The surface covered by this nanobody is a meeting place of helices, strands and loops on a DUF7124 domain-containing protein from Halodesulfurarchaeum. All structures and binding changes here come from computer modelling, not measurement.

Target sequence: MTLAFELSALQSLTEPGTAFADARRFTEFTGVVTEAGPDRLARFTRRRRIRPDFTTRKEGILETLERVMAEYEADRYVLVTDGETDREPVEAAGWEYLPVEEAAAAADWTVGAQRKPDGDVERTDWP

Starting binder, numbered sequentially rather than by an antibody scheme: EVQLVESGGGLVQAGGSLRLSCVASGIYVIFHKLAWYRQPPGNERDWVATIYGTTINYADSVKGRFTVSRDNAKNTLYLQMNSLEPEDTATYYCWDDFNDIWGQGTLVTVSS

Computed backbone of the complex, before any changes:
Amino acid sequence: MTLAFELSALQSLTEPGTAFADARRFTEFTGVVTEAGPDRLARFTRRRRIRPDFTTRKEGILETLERVMAEYEADRYVLVTDGETDREPVEAAGWEYLPVEEAAAAADWTVGAQRKPDGDVERTDWP
Amino acid sequence: EVQLVESGGGLVQAGGSLRLSCVASGIYVIFHKLAWYRQPPGNERDWVATIYGTTINYADSVKGRFTVSRDNAKNTLYLQMNSLEPEDTATYYCWDDFNDIWGQGTLVTVSS
């Protein structure tokens, strides 16, 4: 199987590097894709020491998925996403559409970035 | 460590139904190729059904009577067995093709 994480879906996990490494245990190829452009993706993967087999170049997610299918032969192609990409075009491209909450529940990955404490105002744990 | 644990076997009358469960740990049922096999007393293991992604395949002997499903959040594979016949008497095993790991099995006995 070939699996792609949408960058925003990876960022929604408390331990994105651990989740990516875990996914590598059951995939032949594991990558990261984004609509946010390759520079933001490269910065995130470098910071988290994630070494994807493929990434989005100067292109959109759907173009990336089509290119990956041409370059990486697999029996399944799975996109783990937080919903920024529409399901119908992903499935039409031959990829399984998997919401990150569903993947996290199934793989025991913890979702955390989406449940930030109320008030982005520098929450302190006490007075 | 990969582990598969079957349950739900028992004694049932012909024409009855049972639901078997296979709880997985160390793997994810959503991502793995999983199968049900059965071993009748004194016989070899026979393939029953396979699930991988959205594809489910059945042996001809169980088509229309048995249904495979899974609960990804519970990491559990199911085998719903309906219209049971004495010939369905066997130990039923869950199998992970990717790691070549078997469960301990659960015994199903179908009486006349």

Mutations always refer to the binder. Each variant is built on the running best, initially the starting binder, and compared with it.

## Variant 1

Q: In CDR1, Tyr28 hydrogen-bonds to target Asp22 and the Ala107 backbone, while Phe31 rests against target Met1, Leu3, Phe26 and Leu98. Is it correct to say that Y28G+F31G outperforms the running best?

A: No, it is predicted to underperform badly. No reliable binding pose emerges. Stripping both rings probably removes much of the nonpolar contact, though their shares cannot be separated.

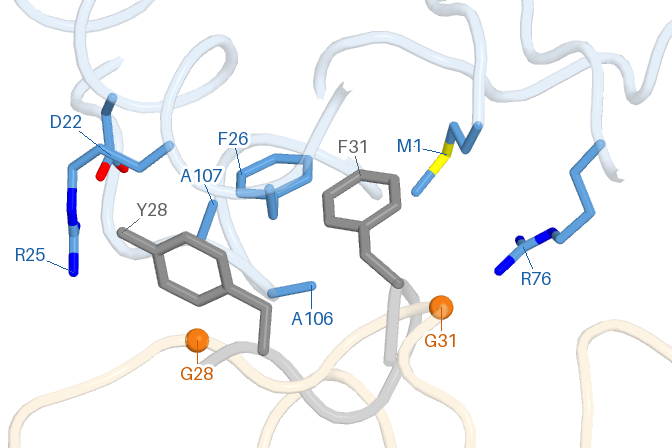
Y28G+F31G overlaid on the earlier pose near target Met1, Asp22 and Phe26, with old side chains gray, new ones orange and target residues blue. Each close-up shows one of several predicted models, with close polar atoms joined by dashes; the text goes by what most predictions agree on, which may be fewer bonds.

## Variant 2

Q: Phe31 occupies that nonpolar patch, and Gly53 in CDR2 only grazes target Arg76 and Glu96. Is F31M+G53W favourable or unfavourable for binding?

A: Unfavourable, by prediction. The binder cannot be placed with confidence, and either the lost ring or the added bulk could be responsible.

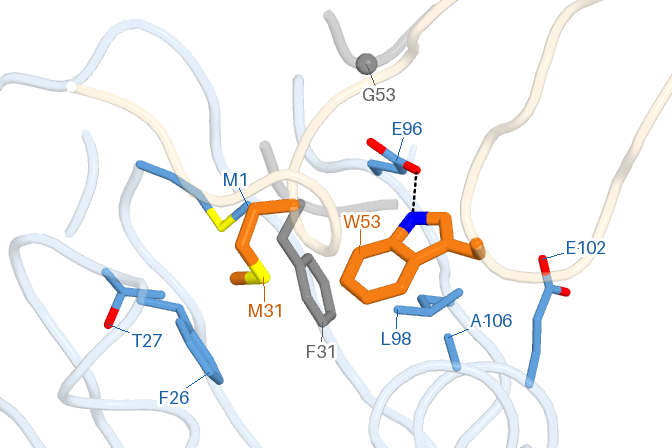
F31M+G53W with target Met1, Phe26, Glu96 and Leu98.

## Variant 3

Q: Gly53 has no side chain to offer target Arg76 and Glu96 nearby. How does G53N affect affinity?

A: Predicted affinity decreases sharply. The pose is uncertain, so contacts cannot explain the drop; a polar amide may be a poor match here.

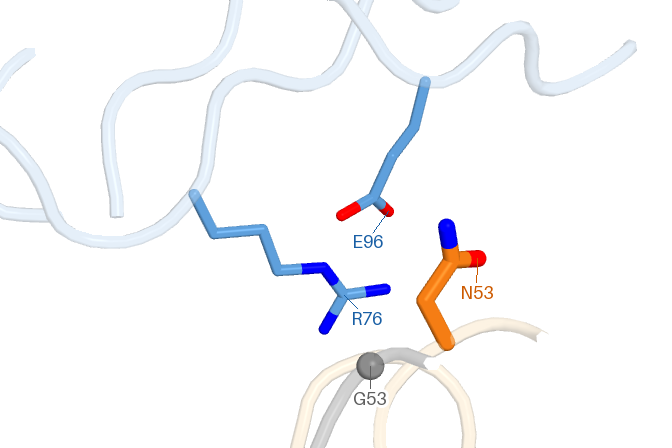
G53N with target Arg76 and Glu96.

## Variant 4

Q: Besides making hydrogen bonds, Tyr28 lies against target Asp22, Phe26 and Ala107. Does Y28R reduce affinity?

A: Yes, modelled affinity decreases, and no dependable pose is found. Arginine could in principle pair with Asp22, but its flexible chain may substitute poorly for a ring.

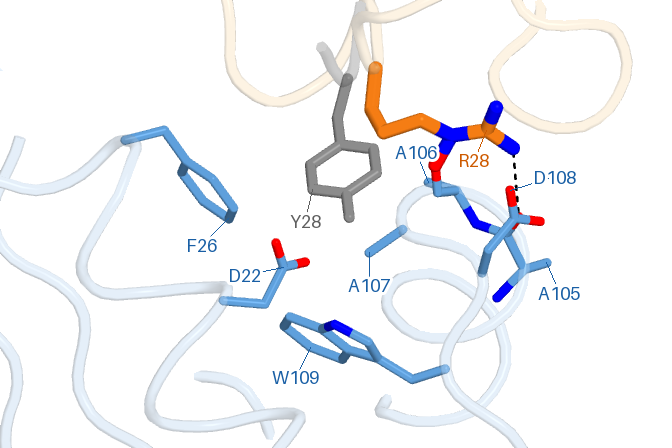
Y28R with target Asp22, Phe26 and Ala107.

## Variant 5

Q: Phe98 in CDR3 touches only target Phe26. Before F98R goes on an order sheet, does it hurt binding?

A: No, it is predicted to help. Arg98 still leans on Phe26 and adds a salt bridge to target Glu28. Its long chain likely preserves the packing while delivering a complementary charge. F98R is carried forward.

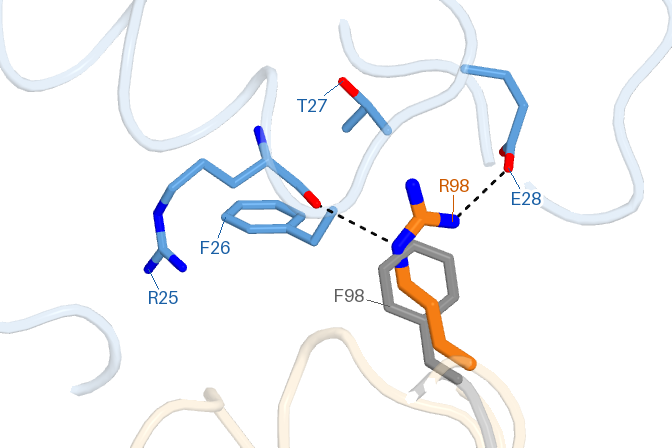
F98R with target Arg25, Phe26, Thr27 and Glu28.

## Variant 6

Q: Gly26 in CDR1 brushes target Arg25, and Phe31 nestles among nonpolar target side chains. Does G26K+F31Y favour or disfavour binding?

A: The model strongly disfavours it and gives no trustworthy pose. Lysine may repel Arg25, or the tyrosine hydroxyl may sit badly in oily surroundings; neither is tested alone.

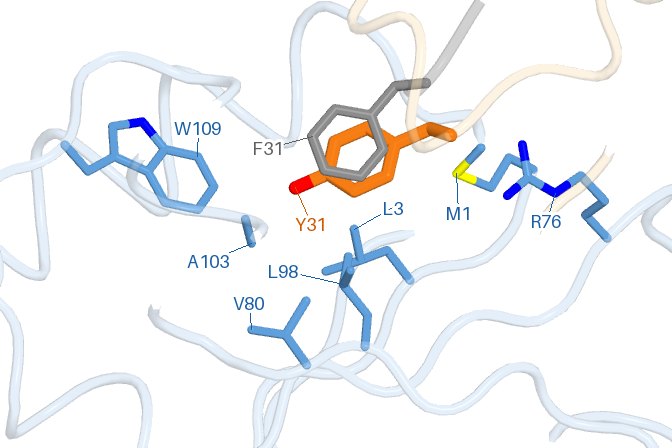
F31Y with target Met1, Leu3, Leu98 and Ala103.

## Variant 7

Q: Tyr28 hydrogen-bonds to target Asp22 and lies against target Phe26. Does Y28D outperform the running best?

A: No, it is expected to bind far more weakly. With no settled pose, the reason is conjecture: aspartate gives up the ring and would bring a negative charge close to Asp22.

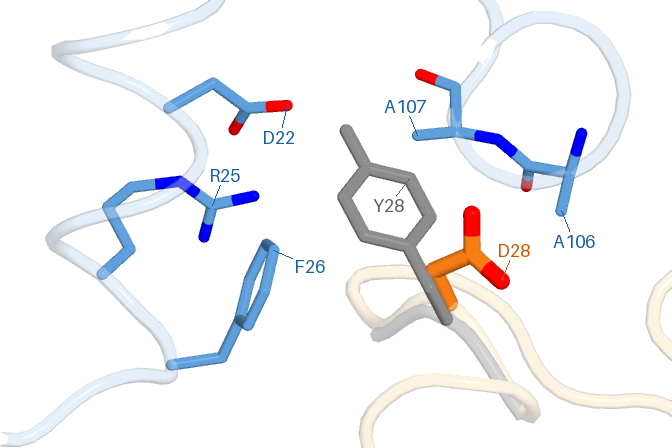
Y28D overlaid on the earlier pose near target Asp22, Phe26 and Ala107.

## Variant 8

Q: Tyr52 in CDR2 packs against target Asp75 and Arg76 and hydrogen-bonds to Asp75. Is Y52L favourable or unfavourable?

A: Unfavourable for predicted binding. Leu52 touches both residues but cannot form the hydrogen bond, which suggests that the tyrosine hydroxyl matters.

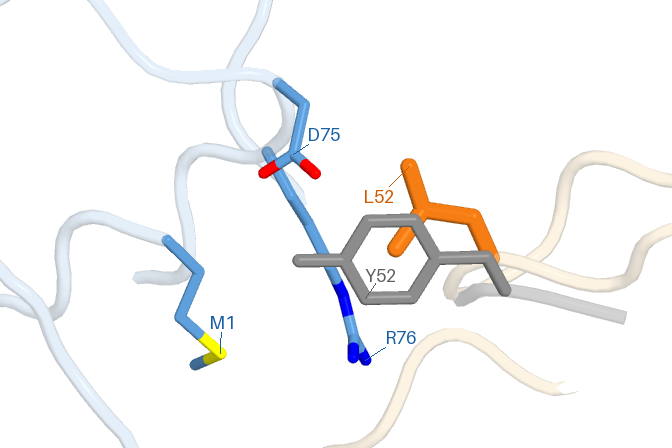
Y52L with target Met1, Asp75 and Arg76.

## Variant 9

Q: Gly53 still skims target Arg76 and Glu96. What does G53N do to affinity now that the binder carries Arg98?

A: Computed affinity again falls steeply, without a credible pose. The CDR3 salt bridge evidently does not compensate for asparagine here.

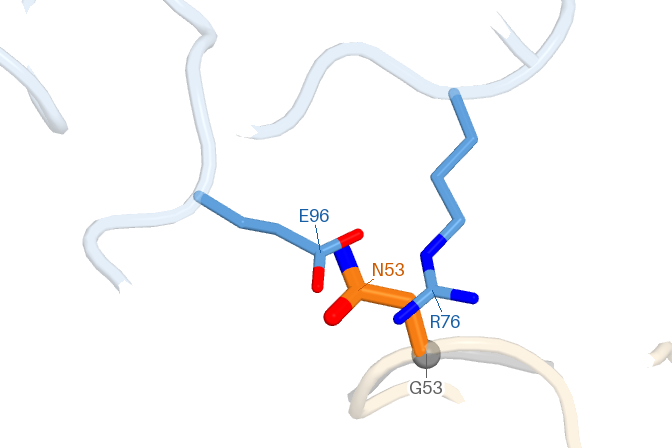
G53N overlaid on the earlier pose near target Arg76 and Glu96.

## Variant 10

Q: Ile30 in CDR1 contacts target Leu98 and Ala106, and its backbone hydrogen-bonds to target Arg76. Does I30Y reduce affinity?

A: No, predicted affinity increases. Tyr30 keeps those contacts and also reaches target Glu96, with packing and a hydrogen bond. Binder Phe31 trades Leu3 and its backbone bond to Arg76 for target Ala103, Ala106 and Ala107. Both the longer reach and this repacking may contribute. I30Y is carried forward.

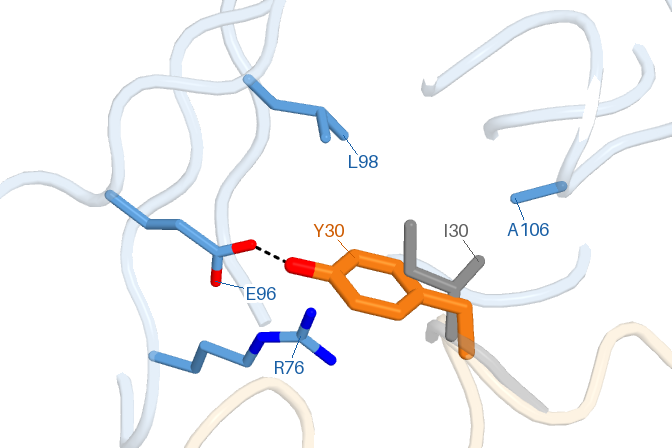
I30Y with target Arg76, Glu96, Leu98 and Ala106.

## Variant 11

Q: Tyr52 bonds to target Asp75. Arg98, alongside its Phe26 and Glu28 contacts, now hydrogen-bonds to the backbone of target Arg25 and Thr27. Would Y52L+R98P hurt binding?

A: Yes, modelled binding suffers greatly, and the pose becomes unreliable. Leucine has already proved costly alone, and proline can supply neither arginine's charge nor its hydrogen bonds.

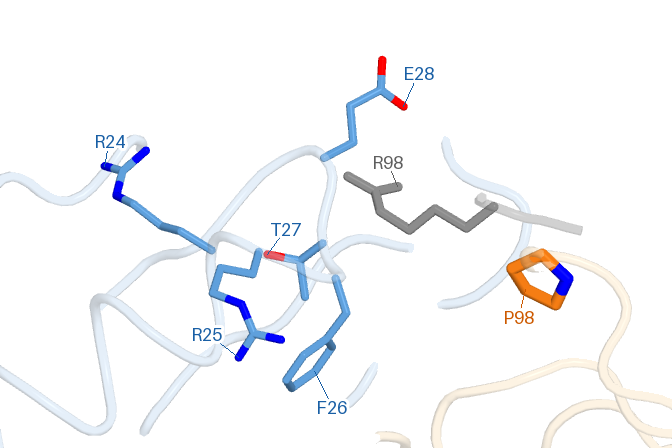
R98P with target Arg25, Phe26, Thr27 and Glu28.

## Variant 12

Q: Phe31 now sits among target Met1, Phe26, Leu98, Ala103, Ala106 and Ala107. Does F31M alone favour or disfavour binding?

A: It heavily disfavours predicted binding, leaving no convincing pose. Methionine is also nonpolar, so the site probably needs the shape and rigidity of the phenyl ring.

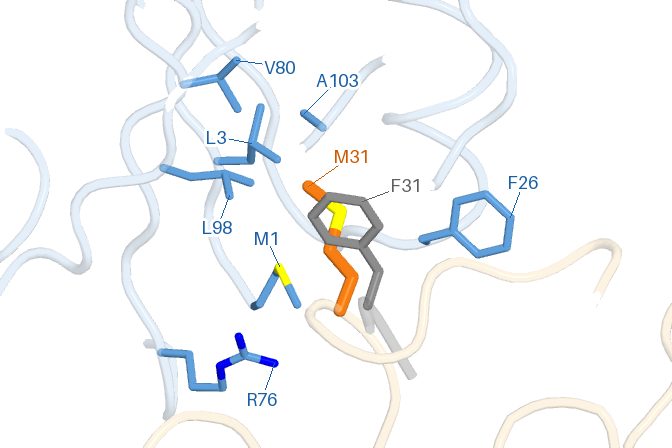
F31M with target Met1, Phe26, Leu98 and Ala103.

## Variant 13

Q: Arg98 engages the target from Arg25 through Glu28. Does R98S outperform the running best?

A: No, it underperforms in the model. Ser98 makes no lasting target contact, and binder Phe31 loses Ala103 and Ala107. Serine appears too short to span the gap.

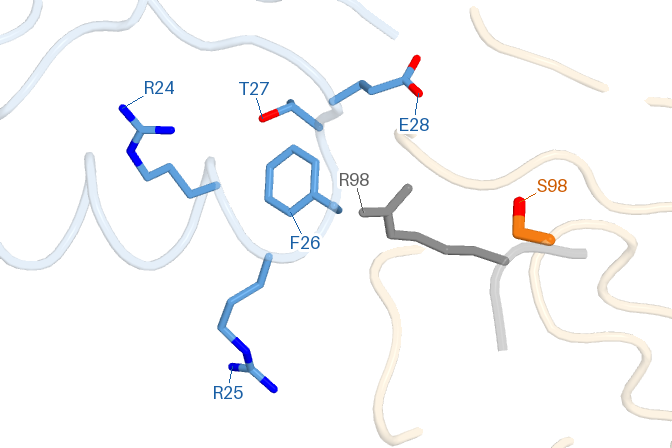
R98S with target Arg25, Phe26, Thr27 and Glu28.

## Variant 14

Q: Tyr30 contacts target Arg76, Glu96, Leu98 and Ala106. Is Y30L favourable or unfavourable?

A: The prediction is unfavourable. Leu30 retains all but Glu96, while binder Phe31 comes away from the three target alanines. Like isoleucine, leucine seems to lack tyrosine's reach and its influence on the neighbouring ring.

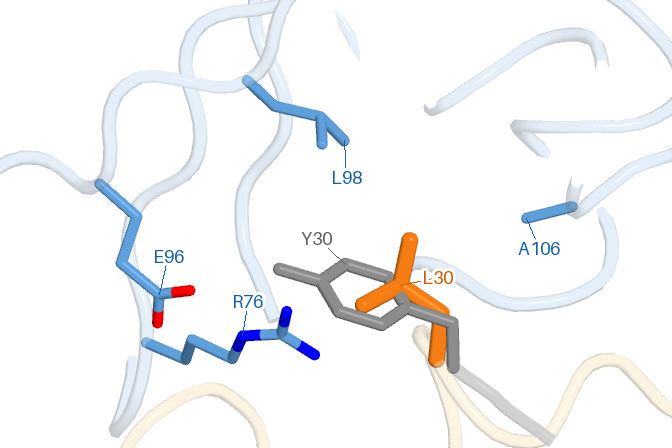
Y30L with target Arg76, Glu96, Leu98 and Ala106.

## Variant 15

Q: Tyr30 hydrogen-bonds to target Glu96, and Arg98 pairs with target Glu28. What is the effect of Y30I+R98Y on affinity?

A: Expected affinity drops substantially. Ile30 loses Glu96, Tyr98 keeps only Phe26, and binder Phe31 exchanges target Ala106 for Leu3. Both earlier gains are apparently undone.

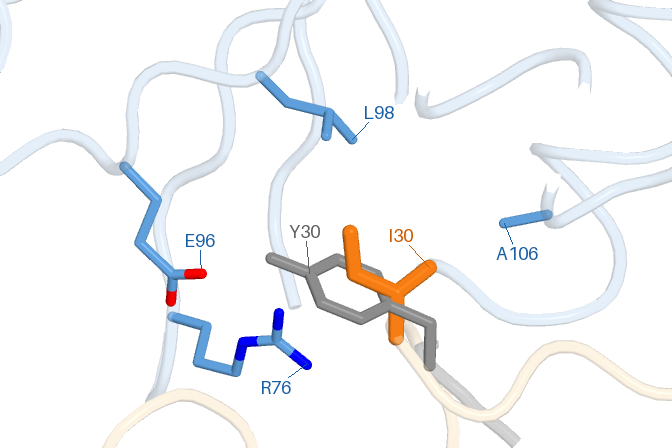
Y30I with target Arg76, Glu96, Leu98 and Ala106.

## Variant 16

Q: Tyr28 contacts target Asp22, Phe26, Ala106 and Ala107, while Gly53 hardly meets target Arg76 and Glu96. Does Y28H+G53L reduce affinity?

A: No, computed affinity increases. His28 preserves the hydrogen bonds to Asp22 and the Ala107 backbone and all the packing except Ala106. Leu53 settles against target Met1, Arg76 and Val78. Binder Tyr52 gains contact with Met1 and a backbone bond to Arg76, and binder Thr55 also bonds to Arg76. Meanwhile Tyr30 loses its hydrogen bonds and Phe31 leaves Ala107.

Leucine may fit a nonpolar niche that asparagine does not, but neither mutation can be credited alone. Both are carried forward.

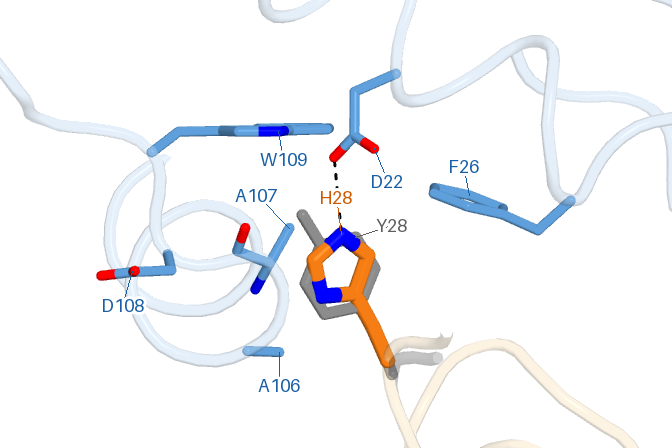
Y28H with target Asp22, Phe26, Ala106 and Ala107.

## Variant 17

Q: Thr55 in CDR2 hydrogen-bonds to target Arg76. Would ordering T55R mean a loss in binding?

A: Yes, binding is predicted to suffer. Arg55 lies against Arg76 without the hydrogen bond, and binder Leu53 loses target Val78. Repulsion between the positive charges is a likely cause.

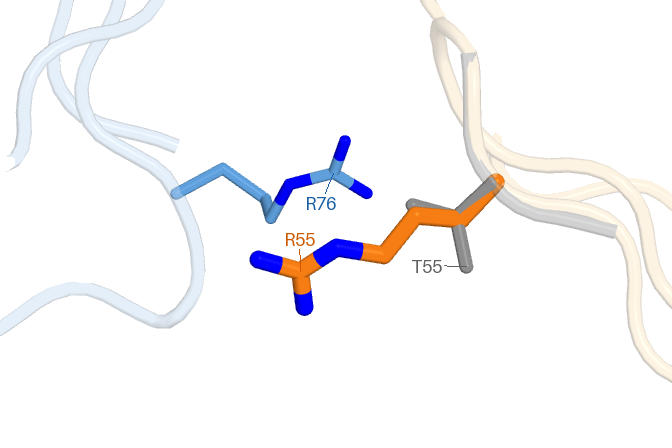
T55R with target Arg76.

## The overall best

Variant 16, carrying Y28H+I30Y+G53L+F98R, is the overall best. It is predicted to bind far better than the starting binder, with a confidently modelled interface.

Final sequence: EVQLVESGGGLVQAGGSLRLSCVASGIHVYFHKLAWYRQPPGNERDWVATIYLTTINYADSVKGRFTVSRDNAKNTLYLQMNSLEPEDTATYYCWDDRNDIWGQGTLVTVSS

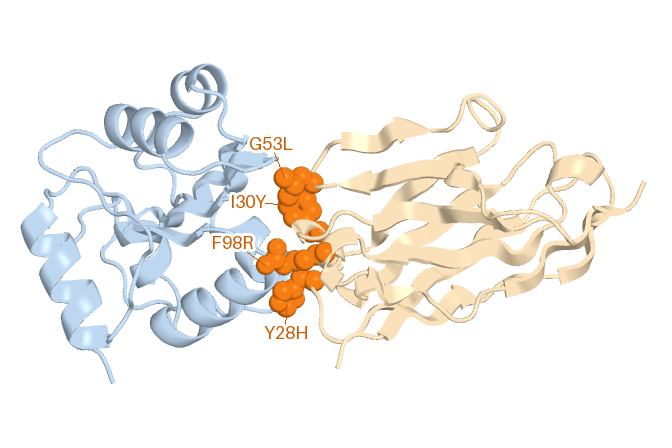
The final complex, with the target pale blue, the binder pale orange and side chains that differ from the start as orange spheres.

## What this target wants

In CDR1, the predictions favour phenylalanine at binder position 31, against target Met1, Phe26, Leu98 and the nearby alanines. Position 28 suits a ring that can hydrogen-bond to target Asp22, either tyrosine or histidine. Position 30 prefers tyrosine to isoleucine or leucine, although its bond to target Glu96 is absent from the final complex.

In CDR2, they favour Tyr52 for bonding to target Asp75 and Thr55 for bonding to target Arg76. Leu53 adds nonpolar contact, though it is tested only alongside His28. In CDR3, Arg98 combines packing against target Phe26 with a salt bridge to target Glu28.

The predictions argue against arginine or aspartate at binder position 28, methionine at 31, leucine at 52, asparagine at 53, arginine at 55, and giving up the long, positive side chain at 98.